# Mutating a minibinder against a bacterial response regulatory domain

The target is a bacterial response regulatory domain-containing protein.

Target sequence: MNAPLKKILIIDDDVSILKGISDKFTHEGFLVINAKNGEEGLNVAIKEHPDLIITDILMPKIDGLFFLETLRKDEWGKNARVFIWSNSHNSETIEQAKKFGVIDFLIKSDWEYRDIVNKAKEIIGI

Starting binder sequence: MSDLAREFIRIGVREYRRGGDLVAFYRAGRAFRELLEDADPEERARERERFSELLDEAFAELRREQ

This is the structural model for those sequences.
Amino acid sequence: MNAPLKKILIIDDDVSILKGISDKFTHEGFLVINAKNGEEGLNVAIKEHPDLIITDILMPKIDGLFFLETLRKDEWGKNARVFIWSNSHNSETIEQAKKFGVIDFLIKSDWEYRDIVNKAKEIIGI
Amino acid sequence: MSDLAREFIRIGVREYRRGGDLVAFYRAGRAFRELLEDADPEERARERERFSELLDEAFAELRREQ
């Protein structure tokens, strides 16, 4: 295998979700960075330049649309790969997220951790 | 009606100019959004959209200064 290890940033304020999905990504050979809120996530993103960012969008503590908007002001962040993993969202939220160039939206209740890892592999191309 | 969005954008610009980074803007925007937690959903949406417009204007000005 000639591919380098991929770095994943996961932003979610639920500690159990963070641990569960992080353990799954780690077992699949990813370097995983966790953030529990949007401020921590933004700081890590611009410092570490992860290959993929997976973030909740509709939780008040994270405010994923504002995280995205702010990230896109950064020179590296304007092209960073982001997909949304959230409990629910409306069409207006989806449209605003599209303006900020997210790759996809996944509803948490529809996807098991294995499926999220497989989606991330598809996005990254491995 | 209030100019809260503009006030918080000014805070973010000030901190950015004092050597802050984009996290300063995120922090200011979060504080703004917390003040809106008790507003009705339509007011929250309008104020968030106004904040986004002012943020775009602020960054356009900051880029022009570089």
């Amino acid at each position: 295998m000639n591919a380098p290890l991929k770095k994943i940033l996961i932003i979610d304020d639920d500690v159990s979700i963070l641990k569960g999905i992080s353990d799954k990504f780690t077992h699949e050979g990813f370097l995983v960075i966790n953030a529990k809120n949007g401020e921590e996530g933004l700081n890590v993103a611009i410092k570490e330049h992860p290959d993929l960012i997976i973030t909740d969008i509709l939780m008040p503590k994270i405010d994923g649309l504002f995280f995205l908007e702010t990230l896109r002001k950064d020179e590296w962040g304007k092209n960073a790969r982001v997909f949304i993993w959230s409990n629910s969202h409306n069409s207006e939220t989806i449209e605003q997220a599209k303006k900020f160039g997210v790759i996809d939206f996944l509803i948490k209740s529809d996807w098991e951790y294995r499926d999220i890892v497989n989606k991330a592999k598809e996005i990254i191309g491995i | 009606m209030s100019d809260l969005a503009r006030e918080f954008i000014r805070i973010g610009v000030r901190e950015y100019r004092r050597g802050g980074d984009l996290v300063a803007f995120y922090r200011a925007g979060r504080a703004f959004r917390e003040l809106l937690e008790d507003a009705d959903p339509e007011e929250r949406a309008r104020e968030r959209e106004r904040f986004s417009e002012l943020l775009d204007e602020a960054f356009a000005e900051l880029r022009r200064e570089q």

All structures and binding outcomes here are computational predictions, and none has been measured.

## 1. Leu55 to Asp and Phe59 to Asp

This variant was predicted to leave the binder far less able to bind the target. Both original residues, on the binder's third helix, rested against target Lys73, and the variant could not be placed reliably. Aspartate complements lysine's charge, but probably cannot replace hydrophobic cover for its long carbon stem.

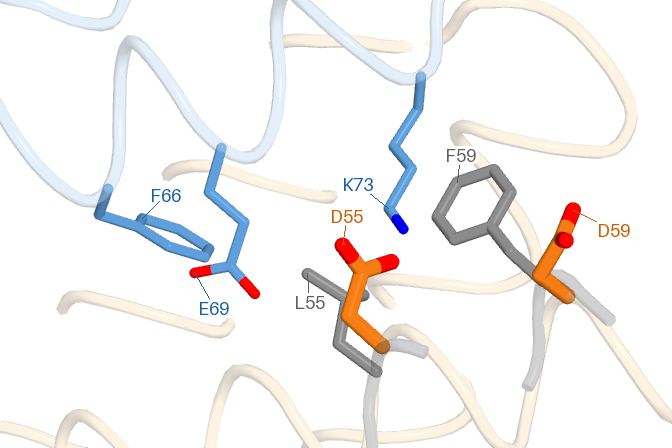
Leu55 to Asp and Phe59 to Asp overlaid on the parent's pose near target Phe66, Glu69 and Lys73, with old side chains gray, new ones orange and target residues blue. The close-ups each come from a single predicted structure, whose polar contacts are dashed; only those that persist from model to model count as bonds in the text.

## 2. Tyr26 to Ala and Phe51 to Gln

The variant was expected to bind far less tightly than the parent sequence. Tyr26, on the binder's second helix, had nestled among target Gly38, Glu39, Leu42, Phe66, Phe67 and Thr70, while binder Phe51 met Phe66. No dependable complex emerged without them. Lost aromatic packing is the likely cause, though the mutations' shares cannot be separated.

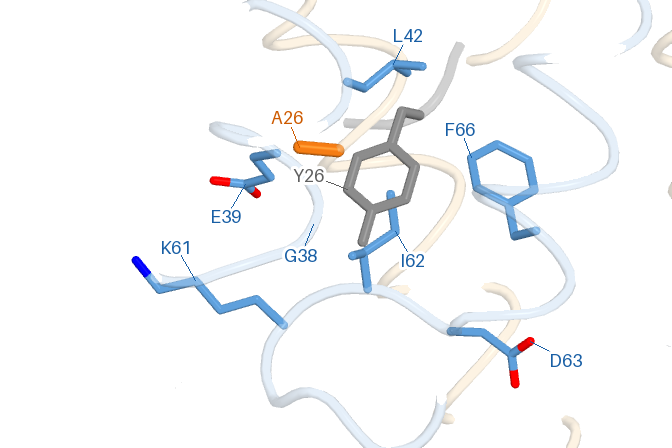
Tyr26 to Ala, with target residues including Gly38, Glu39, Leu42 and Phe66.

## 3. Leu22 to Lys

Carrying this mutation, the binder was greatly impaired in predicted binding. Leu22, on its second helix, had touched target Leu42, Thr70, Lys73 and Asp74, whereas the lysine variant found no convincing position. A positive charge may be unwelcome against Leu42 and beside Lys73, even with Asp74 nearby.

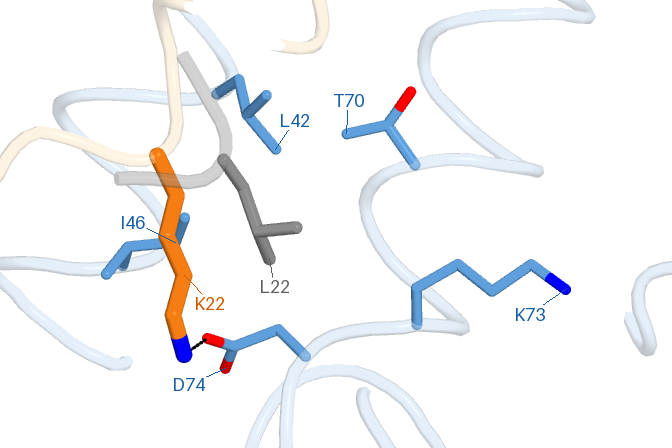
Leu22 to Lys, with target Leu42, Ile46, Thr70, Lys73 and Asp74.

## 4. Arg30 to Lys and Phe59 to Asp

These mutations were predicted to leave the binder much less able to bind. Binder Arg30 had hydrogen-bonded to the backbone of target Pro60 and leaned on Asp63, and binder Phe59 had covered target Lys73. The variant's placement was uncertain. Lysine preserves arginine's charge, so suspicion fell on the more drastic change at 59.

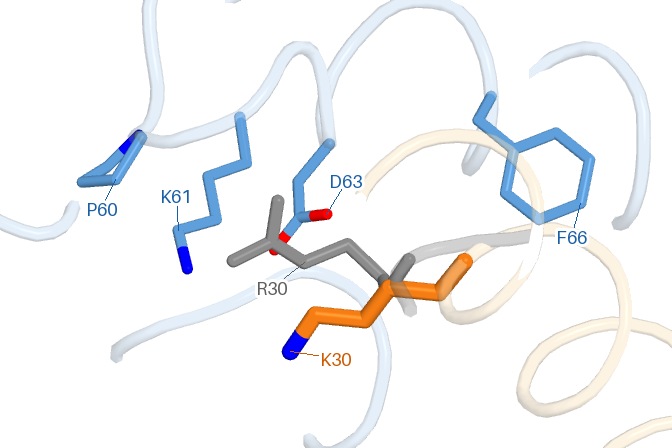
Arg30 to Lys, with target Pro60, Lys61, Asp63 and Phe66.

## 5. Arg30 to Leu

This variant was expected to bind about as tightly as the parent sequence, which was kept. Leucine lost the hydrogen bond to target Pro60 and only grazed Asp63 and Phe66. Neither that bond nor the positive charge appeared essential, perhaps because polar contacts exposed to water often contribute little.

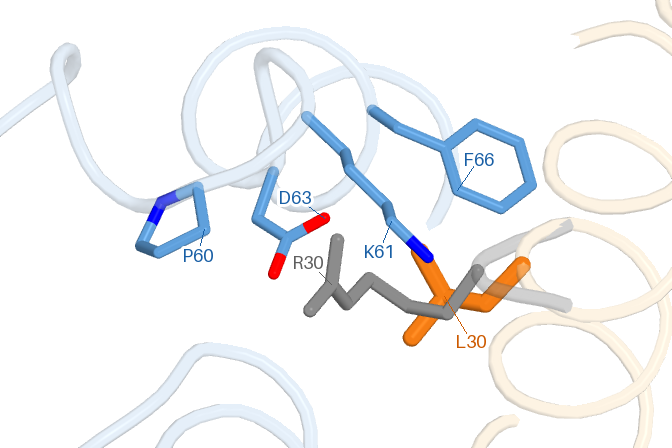
Arg30 to Leu, with target Pro60, Lys61, Asp63 and Phe66.

## 6. Asp56 to Pro

With proline here, the binder was impaired in predicted binding. Asp56 had formed a salt bridge with target Lys73, while proline made no lasting contact. Proline also lacks the backbone NH that helices rely on, so disturbance of the binder's third helix may have added to the loss.

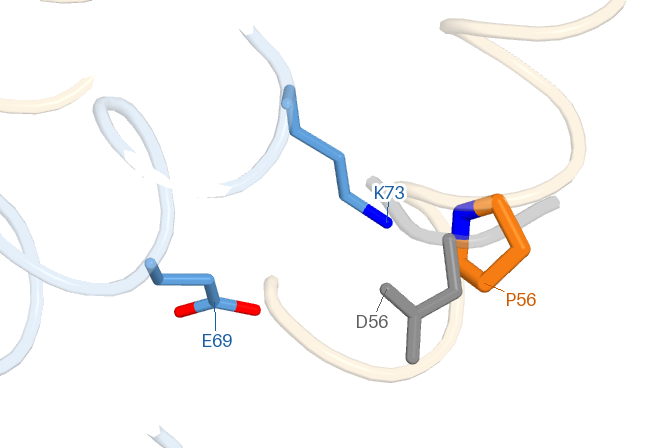
Asp56 to Pro, with target Glu69 and Lys73.

## 7. Val23 to His

The Val23 to His variant was predicted to be less able to bind. Valine had sat against target Glu39, Leu42 and Asn43. Histidine kept Glu39 and Asn43, adding a hydrogen bond to the latter, and binder Arg27 settled against Glu39. However, histidine lost Leu42, suggesting that this hydrophobic contact was worth more than the gains.

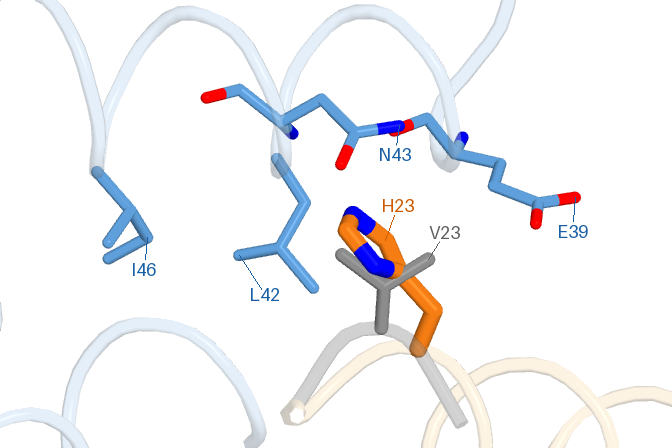
Val23 to His, with target Glu39, Leu42, Asn43 and Ile46.

## 8. Phe59 to Asp

On its own, this mutation was expected to make binding far less tight. The ring's contact with target Lys73 was removed, and no trustworthy arrangement was found. It could therefore have been enough to account for variants 1 and 4, leaving the effects of their other mutations unknown.

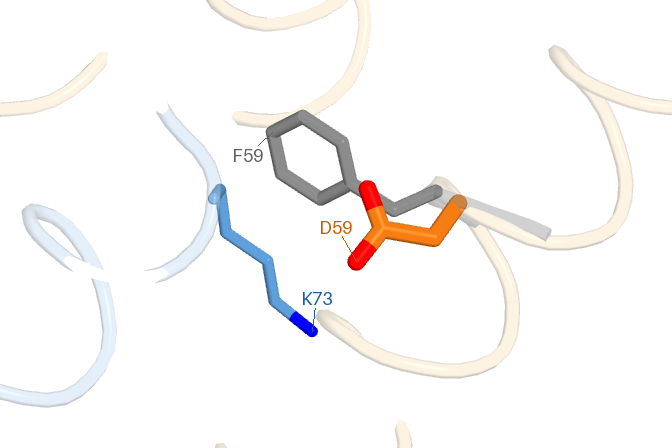
Phe59 to Asp overlaid on the parent's pose, with target Lys73.

## 9. Tyr26 to Phe

Carrying phenylalanine at 26, the binder was essentially unchanged in predicted binding, and tyrosine was retained. The new ring met the same target residues: Gly38, Glu39, Leu42, Phe66, Phe67 and Thr70. The ring itself, more than its hydroxyl, seemed to be what this pocket required.

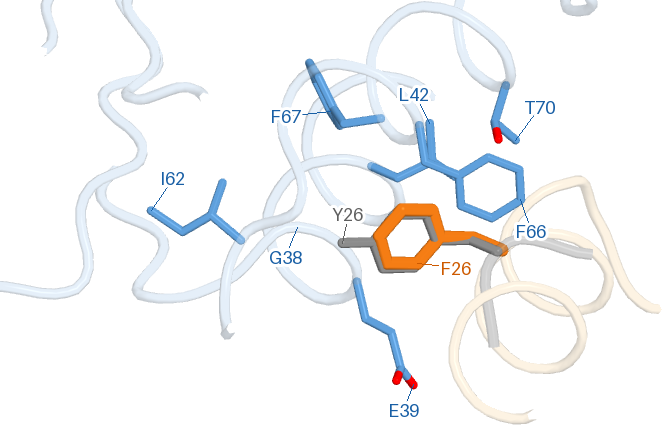
Tyr26 to Phe, with target residues including Leu42, Phe66, Phe67 and Thr70.

## 10. Tyr26 to His and Arg27 to Tyr

This pair was predicted to leave the binder far less able to bind. It replaced the ring in the target's pocket and removed binder Arg27's salt bridge to target Glu39, and no credible complex resulted. The smaller, more polar histidine may suit the pocket poorly, but either mutation could have contributed.

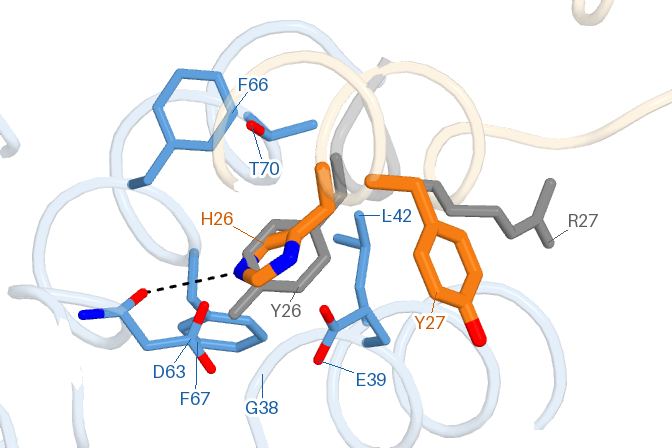
Tyr26 to His and Arg27 to Tyr, with target residues including Glu39, Leu42 and Phe66.

## 11. Leu22 to Met

The methionine variant was expected to bind about as tightly as the parent sequence and was not adopted. It kept leucine's contacts with target Thr70, Lys73 and Asp74, and exchanged Leu42 for Ile46. Trading one hydrophobic neighbor for another apparently balanced out.

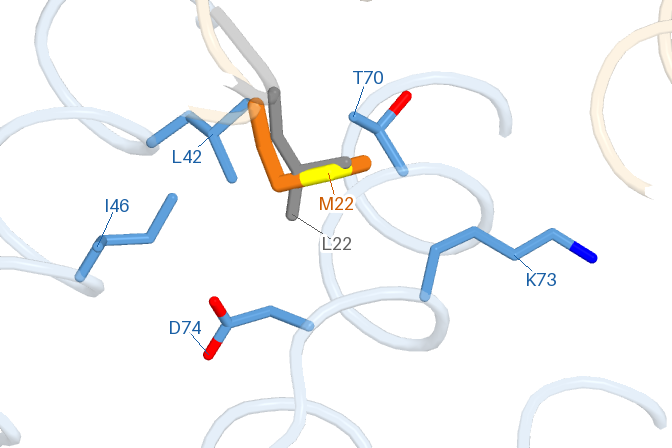
Leu22 to Met, with target Leu42, Ile46, Thr70, Lys73 and Asp74.

## 12. Gly19 to Thr and Glu49 to Ala

Carrying both mutations, the binder was improved in predicted binding, and this variant became the parent sequence. Neither position 19, on its first helix, nor 49, on its third, held a persistent target contact before or after. Binder Arg27 gained packing against target Glu39, but the contacts do not really explain the improvement, and neither mutation can be credited alone.

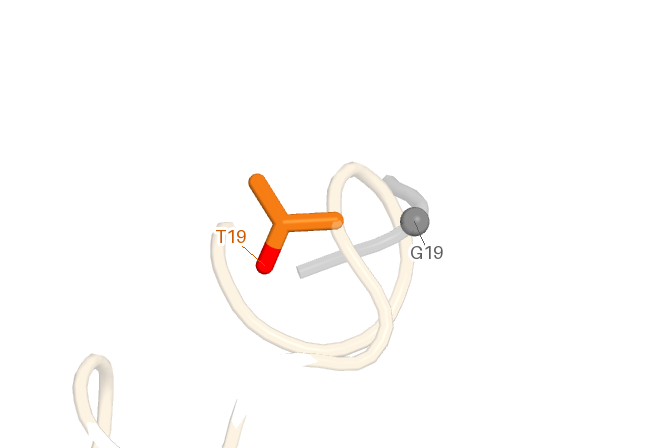
Gly19 to Thr, with no target residue close enough to be drawn.

## 13. Arg27 to Tyr

This variant was predicted to be less able to bind than the new parent sequence. Tyrosine still lay against target Glu39, but offered a hydrogen bond in place of arginine's salt bridge. Elsewhere, binder Tyr26 reached target Asp63, and binder Arg48 met Phe66 and formed a salt bridge with Glu69. These gains did not compensate, suggesting that Glu39 favors a positively charged partner.

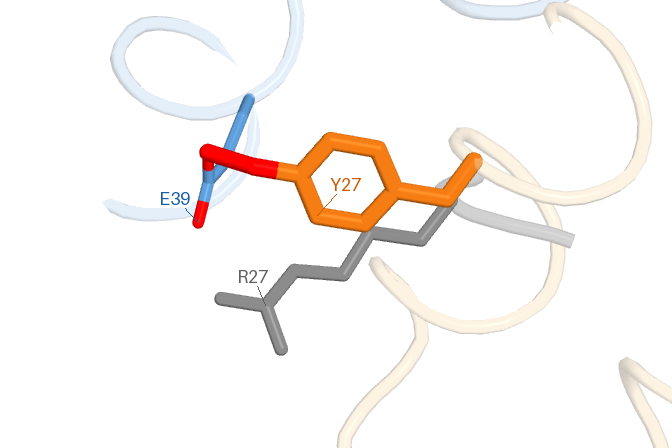
Arg27 to Tyr, with target Glu39.

## 14. Arg30 to Asn and Phe59 to Tyr

This variant was expected to bind less tightly than the parent sequence. Arg30 had only brushed target Lys61 and Phe66 in this parent, and asparagine's contacts were similarly faint, extending to Ile62 and Asp63. Tyr59 kept phenylalanine's contact with target Lys73. Binder Leu55 lost target Glu69, while binder Tyr26 gained Thr70 and binder Arg48 paired with Asp63. These mixed shifts point to no clear cause.

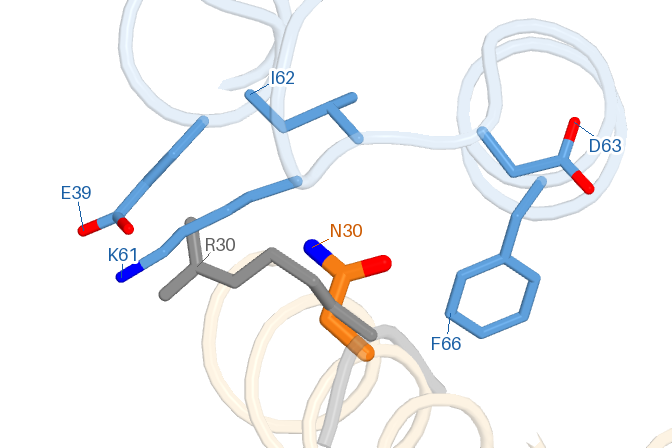
Arg30 to Asn, with target Glu39, Lys61, Ile62, Asp63 and Phe66.

## 15. Leu22 to Ala

With alanine at 22, the binder was improved in predicted binding, and the mutation was carried forward. In this parent, leucine had pressed against target Thr70 and Asp74. Alanine only skimmed Leu42, Ile46 and Thr70, but binder Tyr26 gained contact with Thr70. A shorter side chain may have let the helix settle more comfortably.

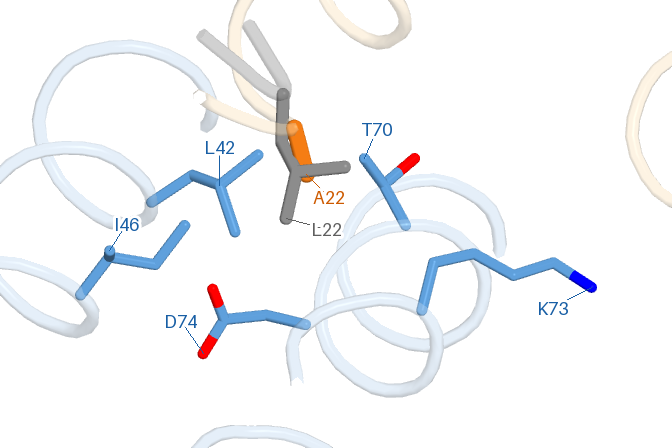
Leu22 to Ala, with target Leu42, Ile46, Thr70, Lys73 and Asp74.

## 16. Ala22 to Val

The valine variant was predicted to be better able to bind than its alanine parent, and it was kept. Alanine's light touches became firm contacts with target Leu42, Ile46 and Thr70, joined by Lys73 and Asp74. Valine plausibly filled the space alanine left without the longer reach of leucine or methionine.

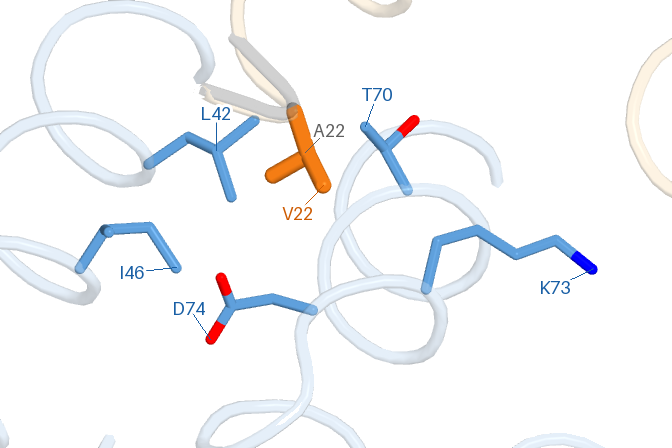
Ala22 to Val, with target Leu42, Ile46, Thr70, Lys73 and Asp74.

## The resulting binder

Variant 16 was the best overall, carrying Gly19 to Thr, Leu22 to Val and Glu49 to Ala. It was predicted to bind far better than the starting binder, with a confidently modelled interface.

Final binder sequence: MSDLAREFIRIGVREYRRTGDVVAFYRAGRAFRELLEDADPEERARERARFSELLDEAFAELRREQ

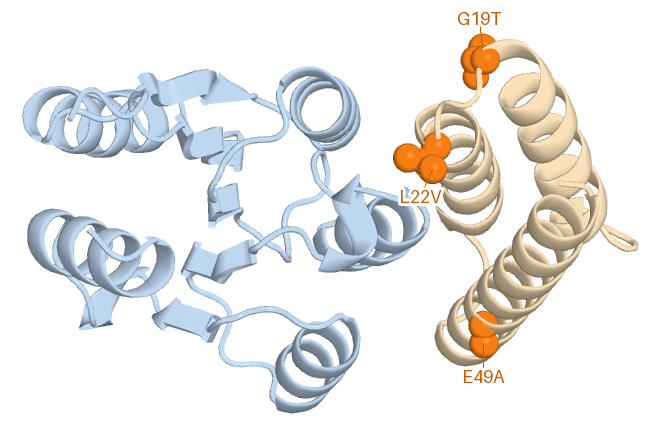
The final complex, with the target pale blue, the binder pale orange and side chains that differ from the start as orange spheres.

## What this target wants

The predictions favored a hydrophobic center on the binder's second helix: Tyr or Phe at 26 in the pocket lined by target Leu42, Phe66 and Phe67, a compact valine at 22, and valine at 23 against Leu42. On the third helix, they favored Phe59 against target Lys73. Binder Leu55 and Phe51 also touched Lys73 and Phe66, respectively, but were never mutated alone.

Around this center, the predictions favored salt bridges from binder Arg27 to target Glu39 and, less certainly, from binder Asp56 to Lys73. Binder Arg30 and Arg33 both paired with target Asp63 in the final model, although position 30 had tolerated leucine. Thr19 and Ala49 helped as a pair, without direct contact.

The substitutions to avoid, by these predictions, were lysine at 22, histidine at 23, tyrosine at 27, proline at 56 and aspartate at 59. Alanine and histidine at 26 were also suspect, though each was tried only alongside another mutation.